The binder covers a stretch of β-sheet on its target, a DUF3168 domain-containing protein. Aromatic and aliphatic side chains lie exposed on the strands, with charged residues around them and an acidic loop alongside. The binder, a helical minibinder of 68 residues, lays its third helix on the sheet while its second helix reaches the loop. All structures and outcomes here are computed predictions, and real binding may differ.

Target sequence: MQTDIFLQKALVDEVKDVLKGYTTLNNGEPVKFNVYPQNLPAKKGKNDEDQFPYVLVCLDEEVIQEEEGDNICSIYFLVGLNDKNENRQGHFDVANVLNLISERFLKKRLIADRFRIQLPVSKKFQEDDTWPKFFGGMTTLWAVNKPMIKETEYD

Starting binder: MAEIRREMRNATTPEEFKALLEKTRRILKELKEEGDPDNEDDLPQLTFFKIIIELKIEQAEREVAKNQ

This is the structural model for those sequences.
């Protein structure tokens, strides 16, 4: 039960590390990403500038295998950017952020020594013109390991 | 919004998700055309729902192809 919450928390921390020191492609500017589990915090007043840029790490569902398989937890990553460059190319950074996160996961494979990423990793970019805000999403699947015999010491 | 969220949980086939996508697109277009400031919170949330629904379509189609 708490396993999916631990996964979510671990992924928040991993994304923070991946995006530490991020410099935008479209503008060449350093930015600090806000990384939140599930939801954005409440707005301060009427503007939303404090929320951007962000990544949301969202629980979707968990599938409990009936037989020998691991439980599979589905996690969405939702990226929001505010890029006021008149070239309207903020999606470069949406794509780059999602790629950096997925590359970290596919290279490391095992998060918090217990959660293994599965394929596929799917990415989707918005089709709407919402300038100056740009959004994208990625879905991932994570095996939640059952207890390993080799990790248990018996007398 | 509650209705779309509920339909998203209940959908399972690519066809169901595609119908939900078109419904979401229609609602989003109507909100944009109204230009009502009270829609400020709904537009971003519907945009994210649309992205999630698109991801679920890809997942559902992959599962159908995998089982064929």
């Amino acid at each position: 039960m708490q396993t999916d919450i631990f996964l979510q928390k671990a992924l928040v921390d991993e994304v923070k590390d991946v995006l530490k020191g991020y410099t935008t492609l479209n503008n060449g500017e350093p930015v600090k990403f806000n990384v939140y589990p599930q939801n954005l915090p409440a707005k301060k007043g009427k503007n939303d500038e404090d929320q951007f840029p962000y990544v949301l790490v969202c629980l979707d569902e968990e599938v409990i295998q009936e037989e020998e398989g691991d439980n599979i937890c589905s996690i969405y990553f939702l990226v929001g950017l505010n890029d006021k460059n008149e070239n309207r190319q903020g999606h470069f950074d949406v794509a780059n952020v999602l790629n950096l996160i997925s590359e970290r996961f596919l290279k490391k494979r095992l998060i918090a020594d217990r959660f293994r990423i599965q394929l596929p990793v799917s990415k989707k970019f918005q089709e709407d013109d919402t300038w100056p805000k740009f959004f994208g999403g990625m879905t991932t699947l994570w095996a939640v390991n059952k207890p390993m015999i080799k990790e248990t010491e018996y007398d | 919004m509650a209705e779309i969220r509920r339909e998203m949980r209940n959908a399972t086939t690519p066809e169901e998700f595609k119908a939900l996508l078109e419904k979401t697109r229609r609602i989003l277009k109507e909100l944009k055309e109204e230009g009502d400031p009270d829609n400020e919170d709904d537009l971003p949330q519907l945009t994210f729902f649309k992205i999630i629904i698109e991801l679920k379509i890809e997942q559902a189609e992959r599962e159908v192809a995998k089982n064929q």

Each trial edits the working design, the best variant so far. Edited residues always belong to the binder, and the partners they touch belong to the target.

The first trial is p.Glu58Leu, in helix 3, where the glutamate only grazes target Ser122. As a result of the edit, predicted affinity holds about level. Leucine makes the same glancing contact, which suggests that a hydrophobic side chain has little to bury here. Binder Gln59 picks up a hydrogen bond to Ser74, but the working design stays as it is.

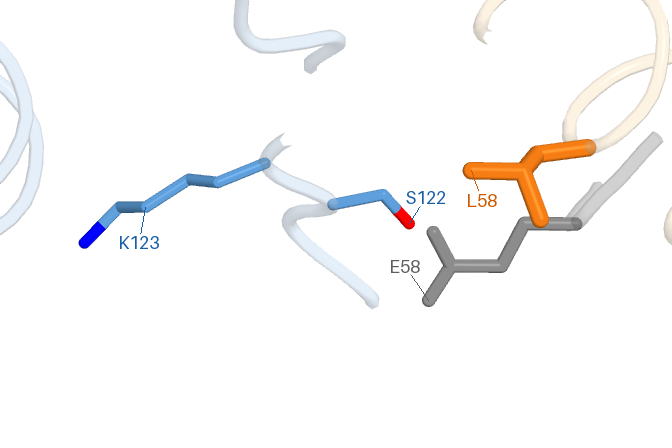
The p.Glu58Leu site, with the old side chain in gray, the new one in orange, and target Ser122 and Lys123 in blue. Here and below, any dashes link polar atoms that lie close in one sampled model; the text follows the consensus of the predictions, so the two can differ.

Next come p.Glu54Trp and p.Lys56Met together. Glu54 lies against target Lys124, near the like charge of Glu127, while Lys56 forms a salt bridge with Asp60 and both touches and hydrogen-bonds to Tyr76. I'd call the pair a predicted loser for binding. The binder can no longer be placed reliably. Methionine cannot replace lysine's polar bonds, a plausible cost, though the bulky tryptophan may also contribute.

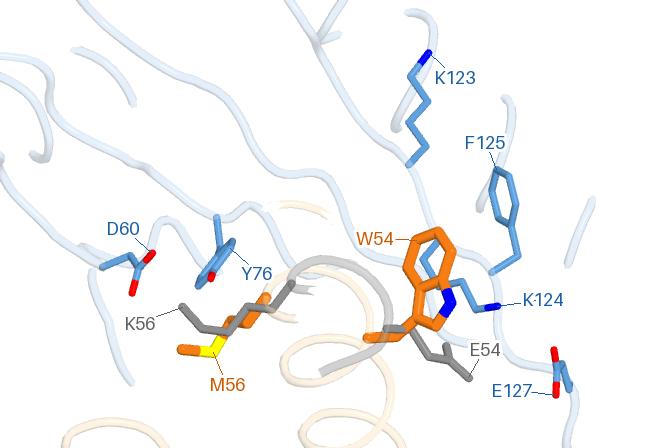
Edits p.Glu54Trp and p.Lys56Met, with target Asp60, Tyr76, Lys124 and Glu127.

The third trial pairs p.Arg25Lys with p.Arg62Tyr. Arg25, in helix 2, makes a salt bridge to target Glu127, and Arg62, in helix 3, rests on Pro120. Once these are introduced, the modelled interaction weakens. The binding geometry is too uncertain to show new contacts or say which edit is responsible.

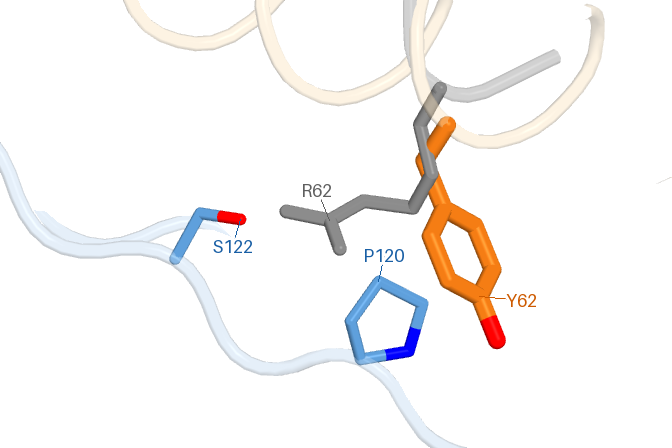
Edit p.Arg62Tyr beside target Pro120 and Ser122.

In helix 3, p.Gln59His replaces a glutamine that just brushes target Ser74 and Tyr76. Expected affinity is about the same as a result. Histidine hydrogen-bonds to Glu61 and sits against it and Ser74, but perhaps these contacts only repay the cost of displacing water. The edit is not kept.

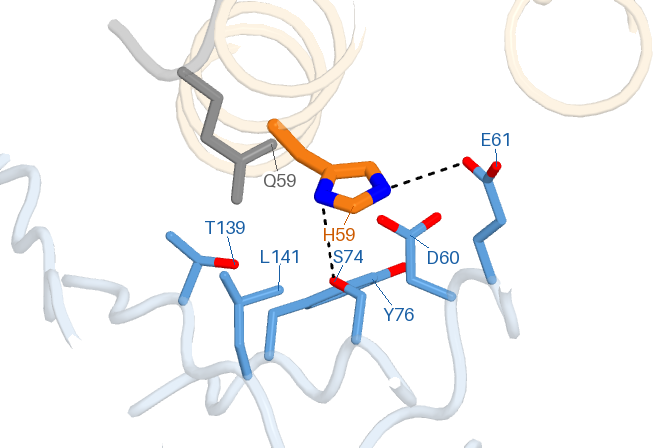
Edit p.Gln59His near target Glu61, Ser74 and Tyr76.

With p.Ile51Thr, the change falls on a helix 3 residue seated against target Phe135 and Gly136. I'd count this a loss for predicted binding. No dependable arrangement of the complex emerges. Threonine is smaller and more polar, so it probably covers this nonpolar patch less well.

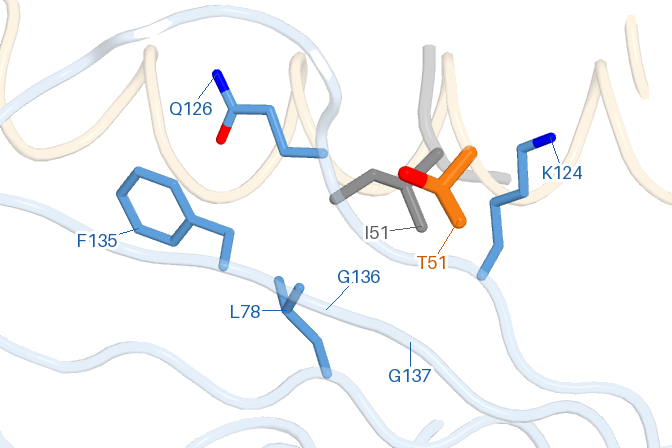
Edit p.Ile51Thr with target Leu78, Phe135 and Gly136.

The sixth trial combines p.Glu54Arg and p.Gln59Arg, replacing the glutamate by target Lys124 and Glu127 and the glutamine that skims Ser74 and Tyr76. Once both are in, the predicted interaction strengthens greatly, and this becomes the working design.

Arg54 still lies along Lys124, now a like charge, and hydrogen-bonds to the backbone of Phe125. Arg59 forms salt bridges with Asp60 and Glu61 and hydrogen bonds with Ser74 and Thr139, while binder Ile51 gains contact with Phe125. Arginine's reach and many hydrogen-bond donors seem to suit both sites, and removing an acid near Glu127 may help, but the credit cannot be divided between the edits.

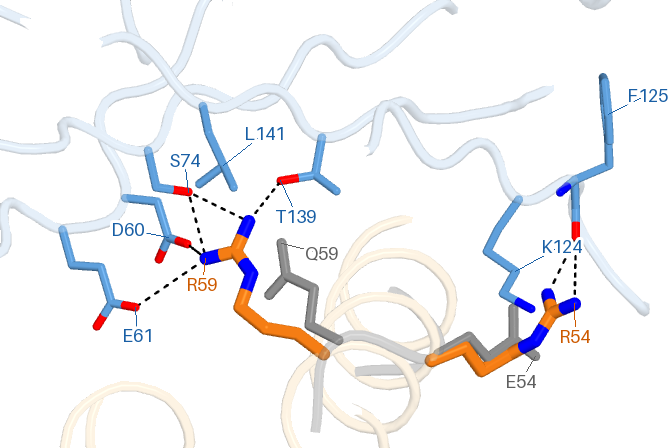
Edits p.Gln59Arg and p.Glu54Arg among target Asp60, Glu61, Ser74, Lys124, Phe125 and Thr139.

On that background, p.Arg54Trp exchanges the arginine that meets target Lys124 and the Phe125 backbone. As a result, computed affinity decreases. Tryptophan keeps the packing against Lys124 but loses the hydrogen bond, and binder Ile51 parts from Phe125. Packing alone apparently does not replace what arginine supplies.

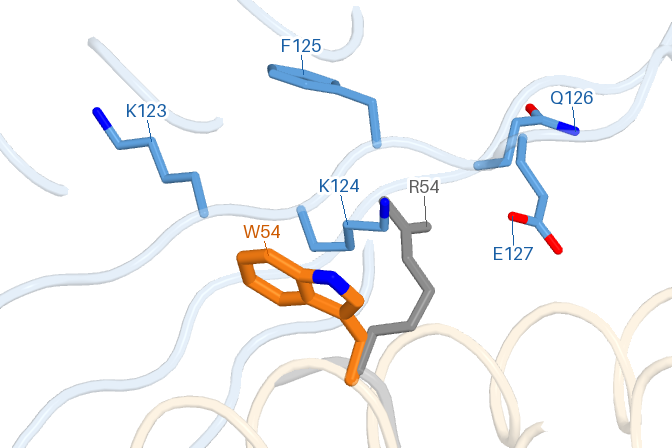
Edit p.Arg54Trp beside target Lys124, Phe125 and Glu127.

Over in helix 2, p.Leu28Tyr alters a leucine that scarcely reaches target Asp128. I'd call it a predicted winner for binding, and it joins the working design. The tyrosine lies against Asp128, binder Lys32 gains a hydrogen bond to the Asp129 backbone, and the charge of binder Arg54 is no longer close to Lys124. The longer side chain probably fills a gap between the helix and the acidic loop.

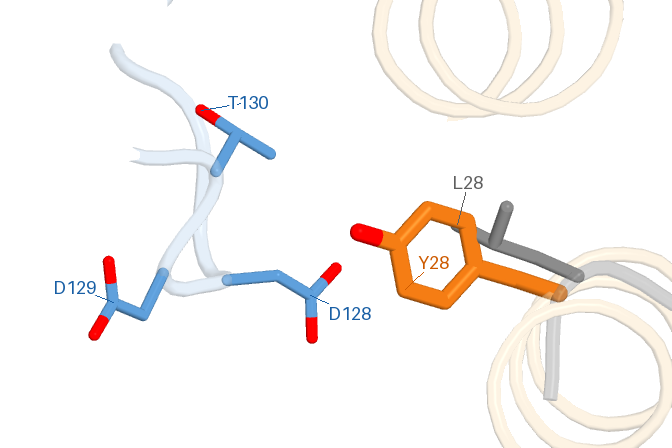
Edit p.Leu28Tyr with target Asp128, Asp129 and Thr130.

The ninth trial makes p.Lys32Arg and p.Leu55Lys. Lys32 holds that bond to target Asp129, while Leu55, in helix 3, nestles among Ser122, Lys123, Lys124, Met138 and Thr139. Once the two are introduced, the modelled interaction weakens sharply, and the binder's position becomes uncertain. I suspect the cost of burying a positive charge beside the target's lysines, although neither edit is tested alone.

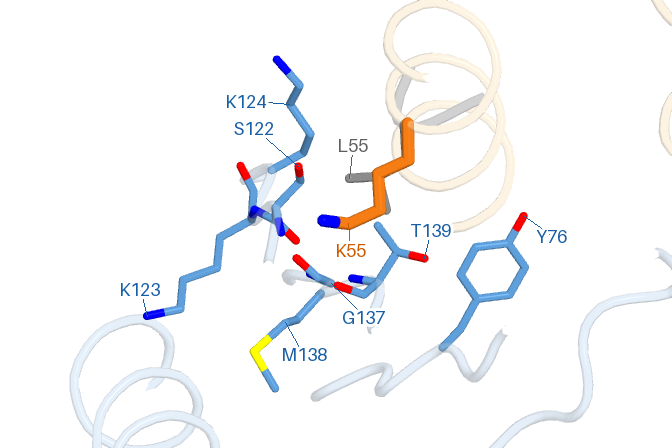
Edit p.Leu55Lys, laid onto the earlier design's pose, with target Ser122, Lys123, Lys124 and Met138.

The edit p.Arg62Met replaces the arginine resting on target Pro120. Predicted affinity changes little as a result, and arginine stays. Methionine rests on the same proline, so this contact seems to depend more on a long, flexible side chain than on a positive charge.

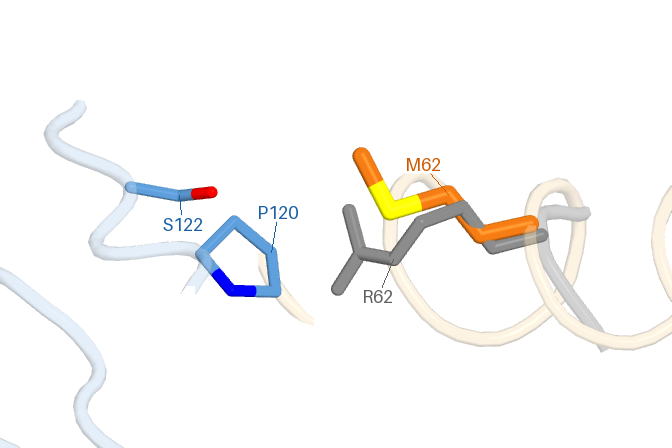
Edit p.Arg62Met near target Pro120 and Ser122.

Now p.Ile51Thr is tried on the current working design, where the isoleucine touches target Lys124, Phe125, Gln126, Phe135 and Gly136. I'd call it a loser for predicted binding here too. Threonine keeps only Gly136, and the surrounding contacts shift, with binder Thr47 moving from Phe135 to Gln126. Both trials of this edit point to a need for hydrophobic bulk.

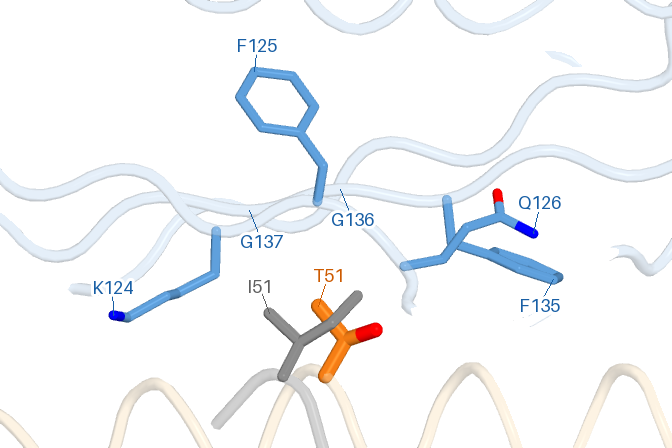
Edit p.Ile51Thr among target Lys124, Phe125, Gln126, Phe135 and Gly136.

The twelfth trial joins p.Arg25Lys to p.Arg62Glu, changing the arginines that pair with target Glu127 and lean on Pro120, respectively. Once they are replaced, the interaction is expected to weaken. Each new side chain makes only marginal contact with its partner. Glu127 also loses binder Lys50 and pairs with binder Arg54 instead. Shorter reach could explain either site. Both variants carrying Lys25 fare worse, but both also alter position 62.

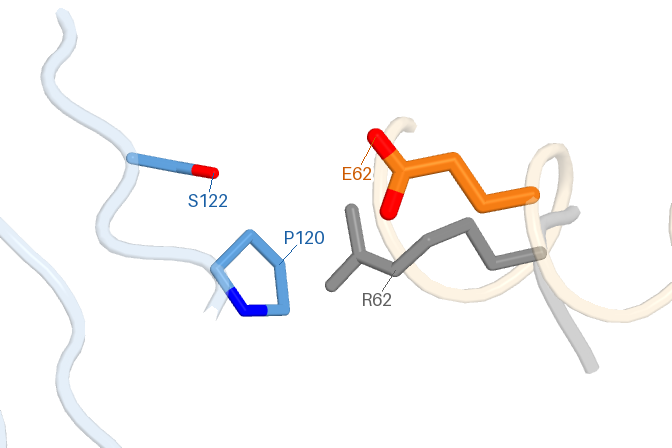
Edit p.Arg62Glu beside target Pro120 and Ser122.

In helix 1, p.Met8Val and p.Arg9Trp change residues that have no consistent contact with the target. As a result of the pair, predicted affinity falls steeply. Neither new residue engages the target steadily, so direct contacts don't explain it. Elsewhere, binder Lys32, Thr47 and Phe48 lose Asp129, Phe135 and Val79, respectively, which might reflect a change in how the binder's helices sit together.

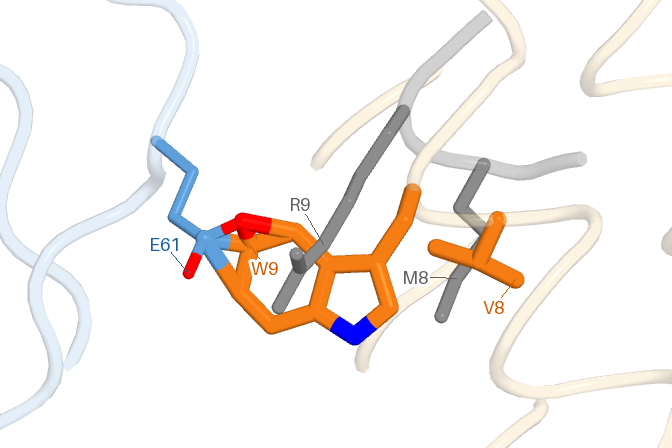
Edits p.Arg9Trp and p.Met8Val, with target Glu61.

Back in helix 3 come p.Pro44Trp and p.Lys56Asn. The proline touches target Phe135, and the lysine pairs with Asp60. I'd call this combination a heavy loser for modelled binding. Tryptophan spreads over target Phe52, Thr130, Lys133 and Phe135, but asparagine hardly reaches Asp60, and binder Lys32, Thr47 and Phe48 lose the same contacts as in the previous trial. The missing salt bridge, a large ring nudging the helix aside, or both could be responsible.

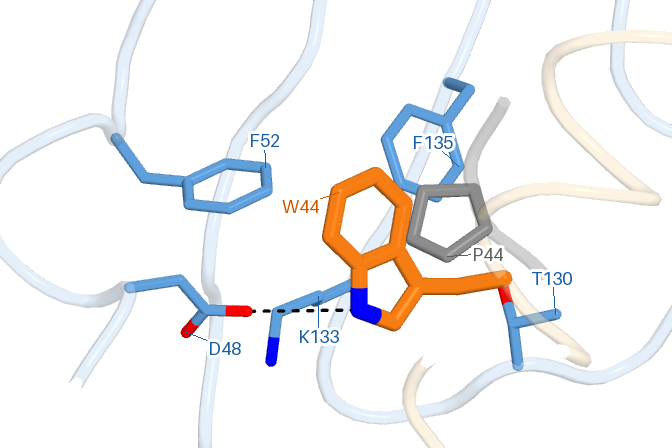
Edit p.Pro44Trp among target Phe52, Thr130, Lys133 and Phe135.

The fifteenth trial brings p.Lys18Arg and p.Pro44Ile. Lys18, in helix 2, has no regular partner on the target, while Pro44 meets Phe135. Once these are introduced, the predicted interaction strengthens, and both enter the working design. Ile44 keeps the Phe135 contact, and binder Glu40 gains a salt bridge to Lys133, though it also nears the like charge of target Asp48. Isoleucine may fit the aromatic ring or the helix better than proline. Arg18 makes no lasting contact, but an indirect contribution cannot be excluded.

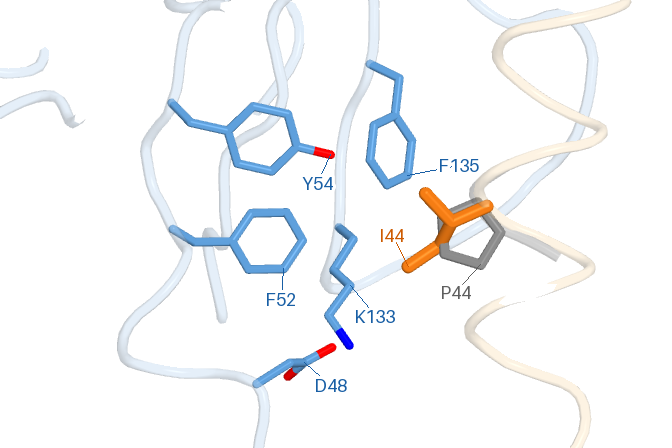
Edit p.Pro44Ile with target Asp48, Phe52, Tyr54, Lys133 and Phe135.

Next are p.Thr47Trp and p.Arg54Glu, both in helix 3. Thr47 sits against target Phe135, and Arg54 engages Lys124 and the Phe125 backbone. As a result of these edits, computed affinity drops a long way. Tryptophan reaches Gln126 and Thr130 as well as Phe135, but glutamate gives up the backbone bond and puts a negative charge back near Glu127. Binder Ile51 also loses Phe125 and Gln126. This fits a preference for arginine at 54, although Trp47 may share the blame.

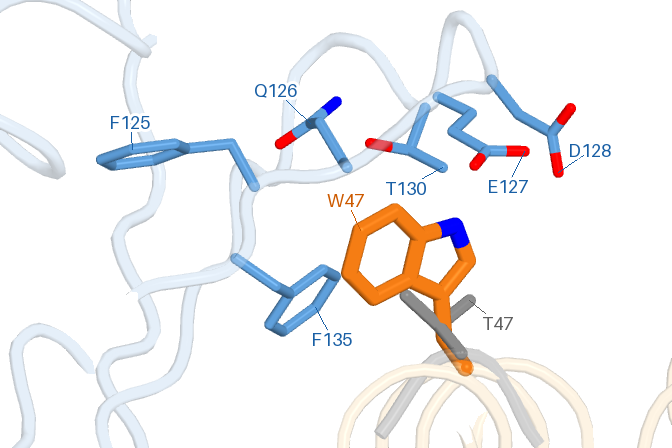
Edit p.Thr47Trp near target Gln126, Thr130 and Phe135.

The edit p.Lys32Ser shortens the helix 2 side chain that bonds to the backbone of target Asp129. I'd call it roughly neutral for predicted binding, and it is not kept. Serine has no stable contact with the target, so the lysine's hydrogen bond seems to be worth little by itself.

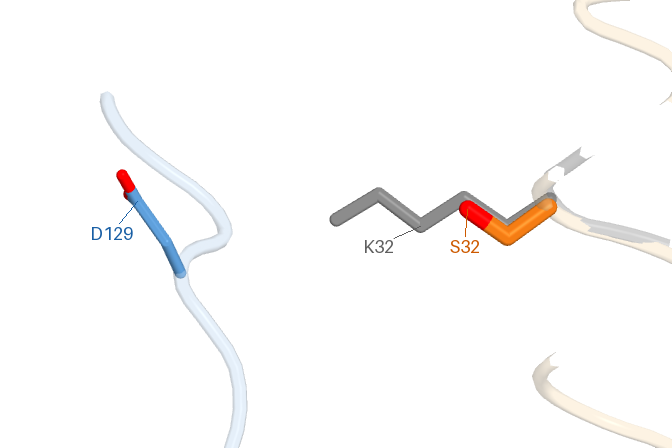
Edit p.Lys32Ser with target Asp129.

The eighteenth trial couples p.Lys32Glu with p.Leu55Phe, changing that same lysine and the leucine lodged among target Ser122, Lys123, Lys124, Met138 and Thr139. Once both are introduced, the modelled interaction persists much as before, and the working design stands. Glu32 loses the backbone bond, while Phe55 keeps the leucine's partners and adds Gly137. Binder Glu58 gains a salt bridge to Lys124, and binder Ile51 loses Phe135. The site appears to accept a larger hydrophobic residue, though the two edits could be offsetting each other.

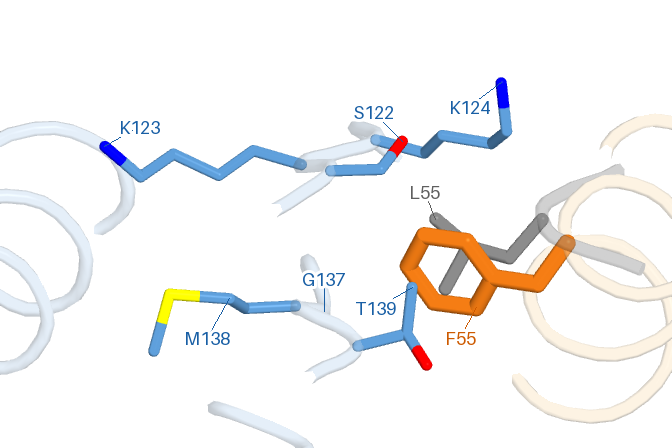
Edit p.Leu55Phe among target Ser122, Lys124, Gly137, Met138 and Thr139.

The best design overall is therefore the one from the fifteenth trial. It carries p.Lys18Arg, p.Leu28Tyr, p.Pro44Ile, p.Glu54Arg and p.Gln59Arg, and is predicted to bind far better than the start, with a confidently modelled interface.

Its sequence: MAEIRREMRNATTPEEFRALLEKTRRIYKELKEEGDPDNEDDLIQLTFFKIIIRLKIERAEREVAKNQ

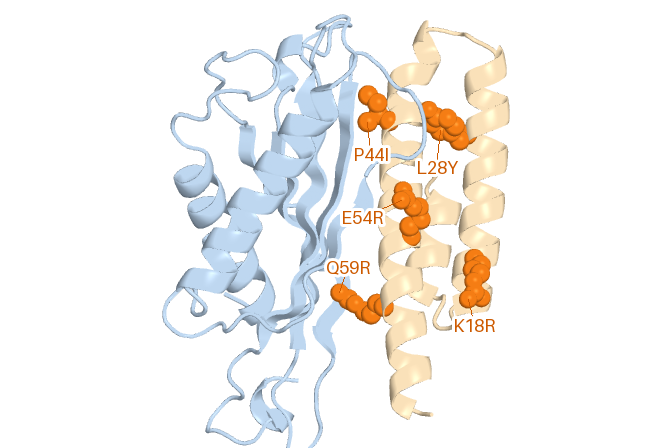
The whole final complex, with the target in pale blue, the binder in pale orange, and side chains that differ from the start as orange spheres.

For this target, the predictions favor a helix that presents a hydrophobic face to the sheet. Binder Ile51 is the best supported part of that face, with leucine, or possibly phenylalanine, at 55, and Ile44 and Thr47 against target Phe135. Binder Phe48 and Ile52 cover the area around target Leu78, although neither is varied here.

Around that face, they favor long, positively charged side chains: Lys56 and Arg59 toward target Asp60, Arg25 and Lys50 toward target Glu127, and Arg54 reaching the backbone of target Phe125. A tyrosine at binder position 28 adds packing against the acidic loop. Binder positions 32, 58 and 62 have some freedom, accepting serine, leucine and methionine, respectively.

The clearest things to avoid are a small polar residue at 51 and trading Arg54 for tryptophan. Paired edits also argue, less directly, against an acid at 54, a charge at 55, shortening Arg25, giving up the Lys56 salt bridge and treating helix 1 as free to change. Tryptophans at 44 and 47 touch more of the target, yet both occur in variants predicted to bind much worse, so extra contact counts for little unless the rest of the interface is preserved.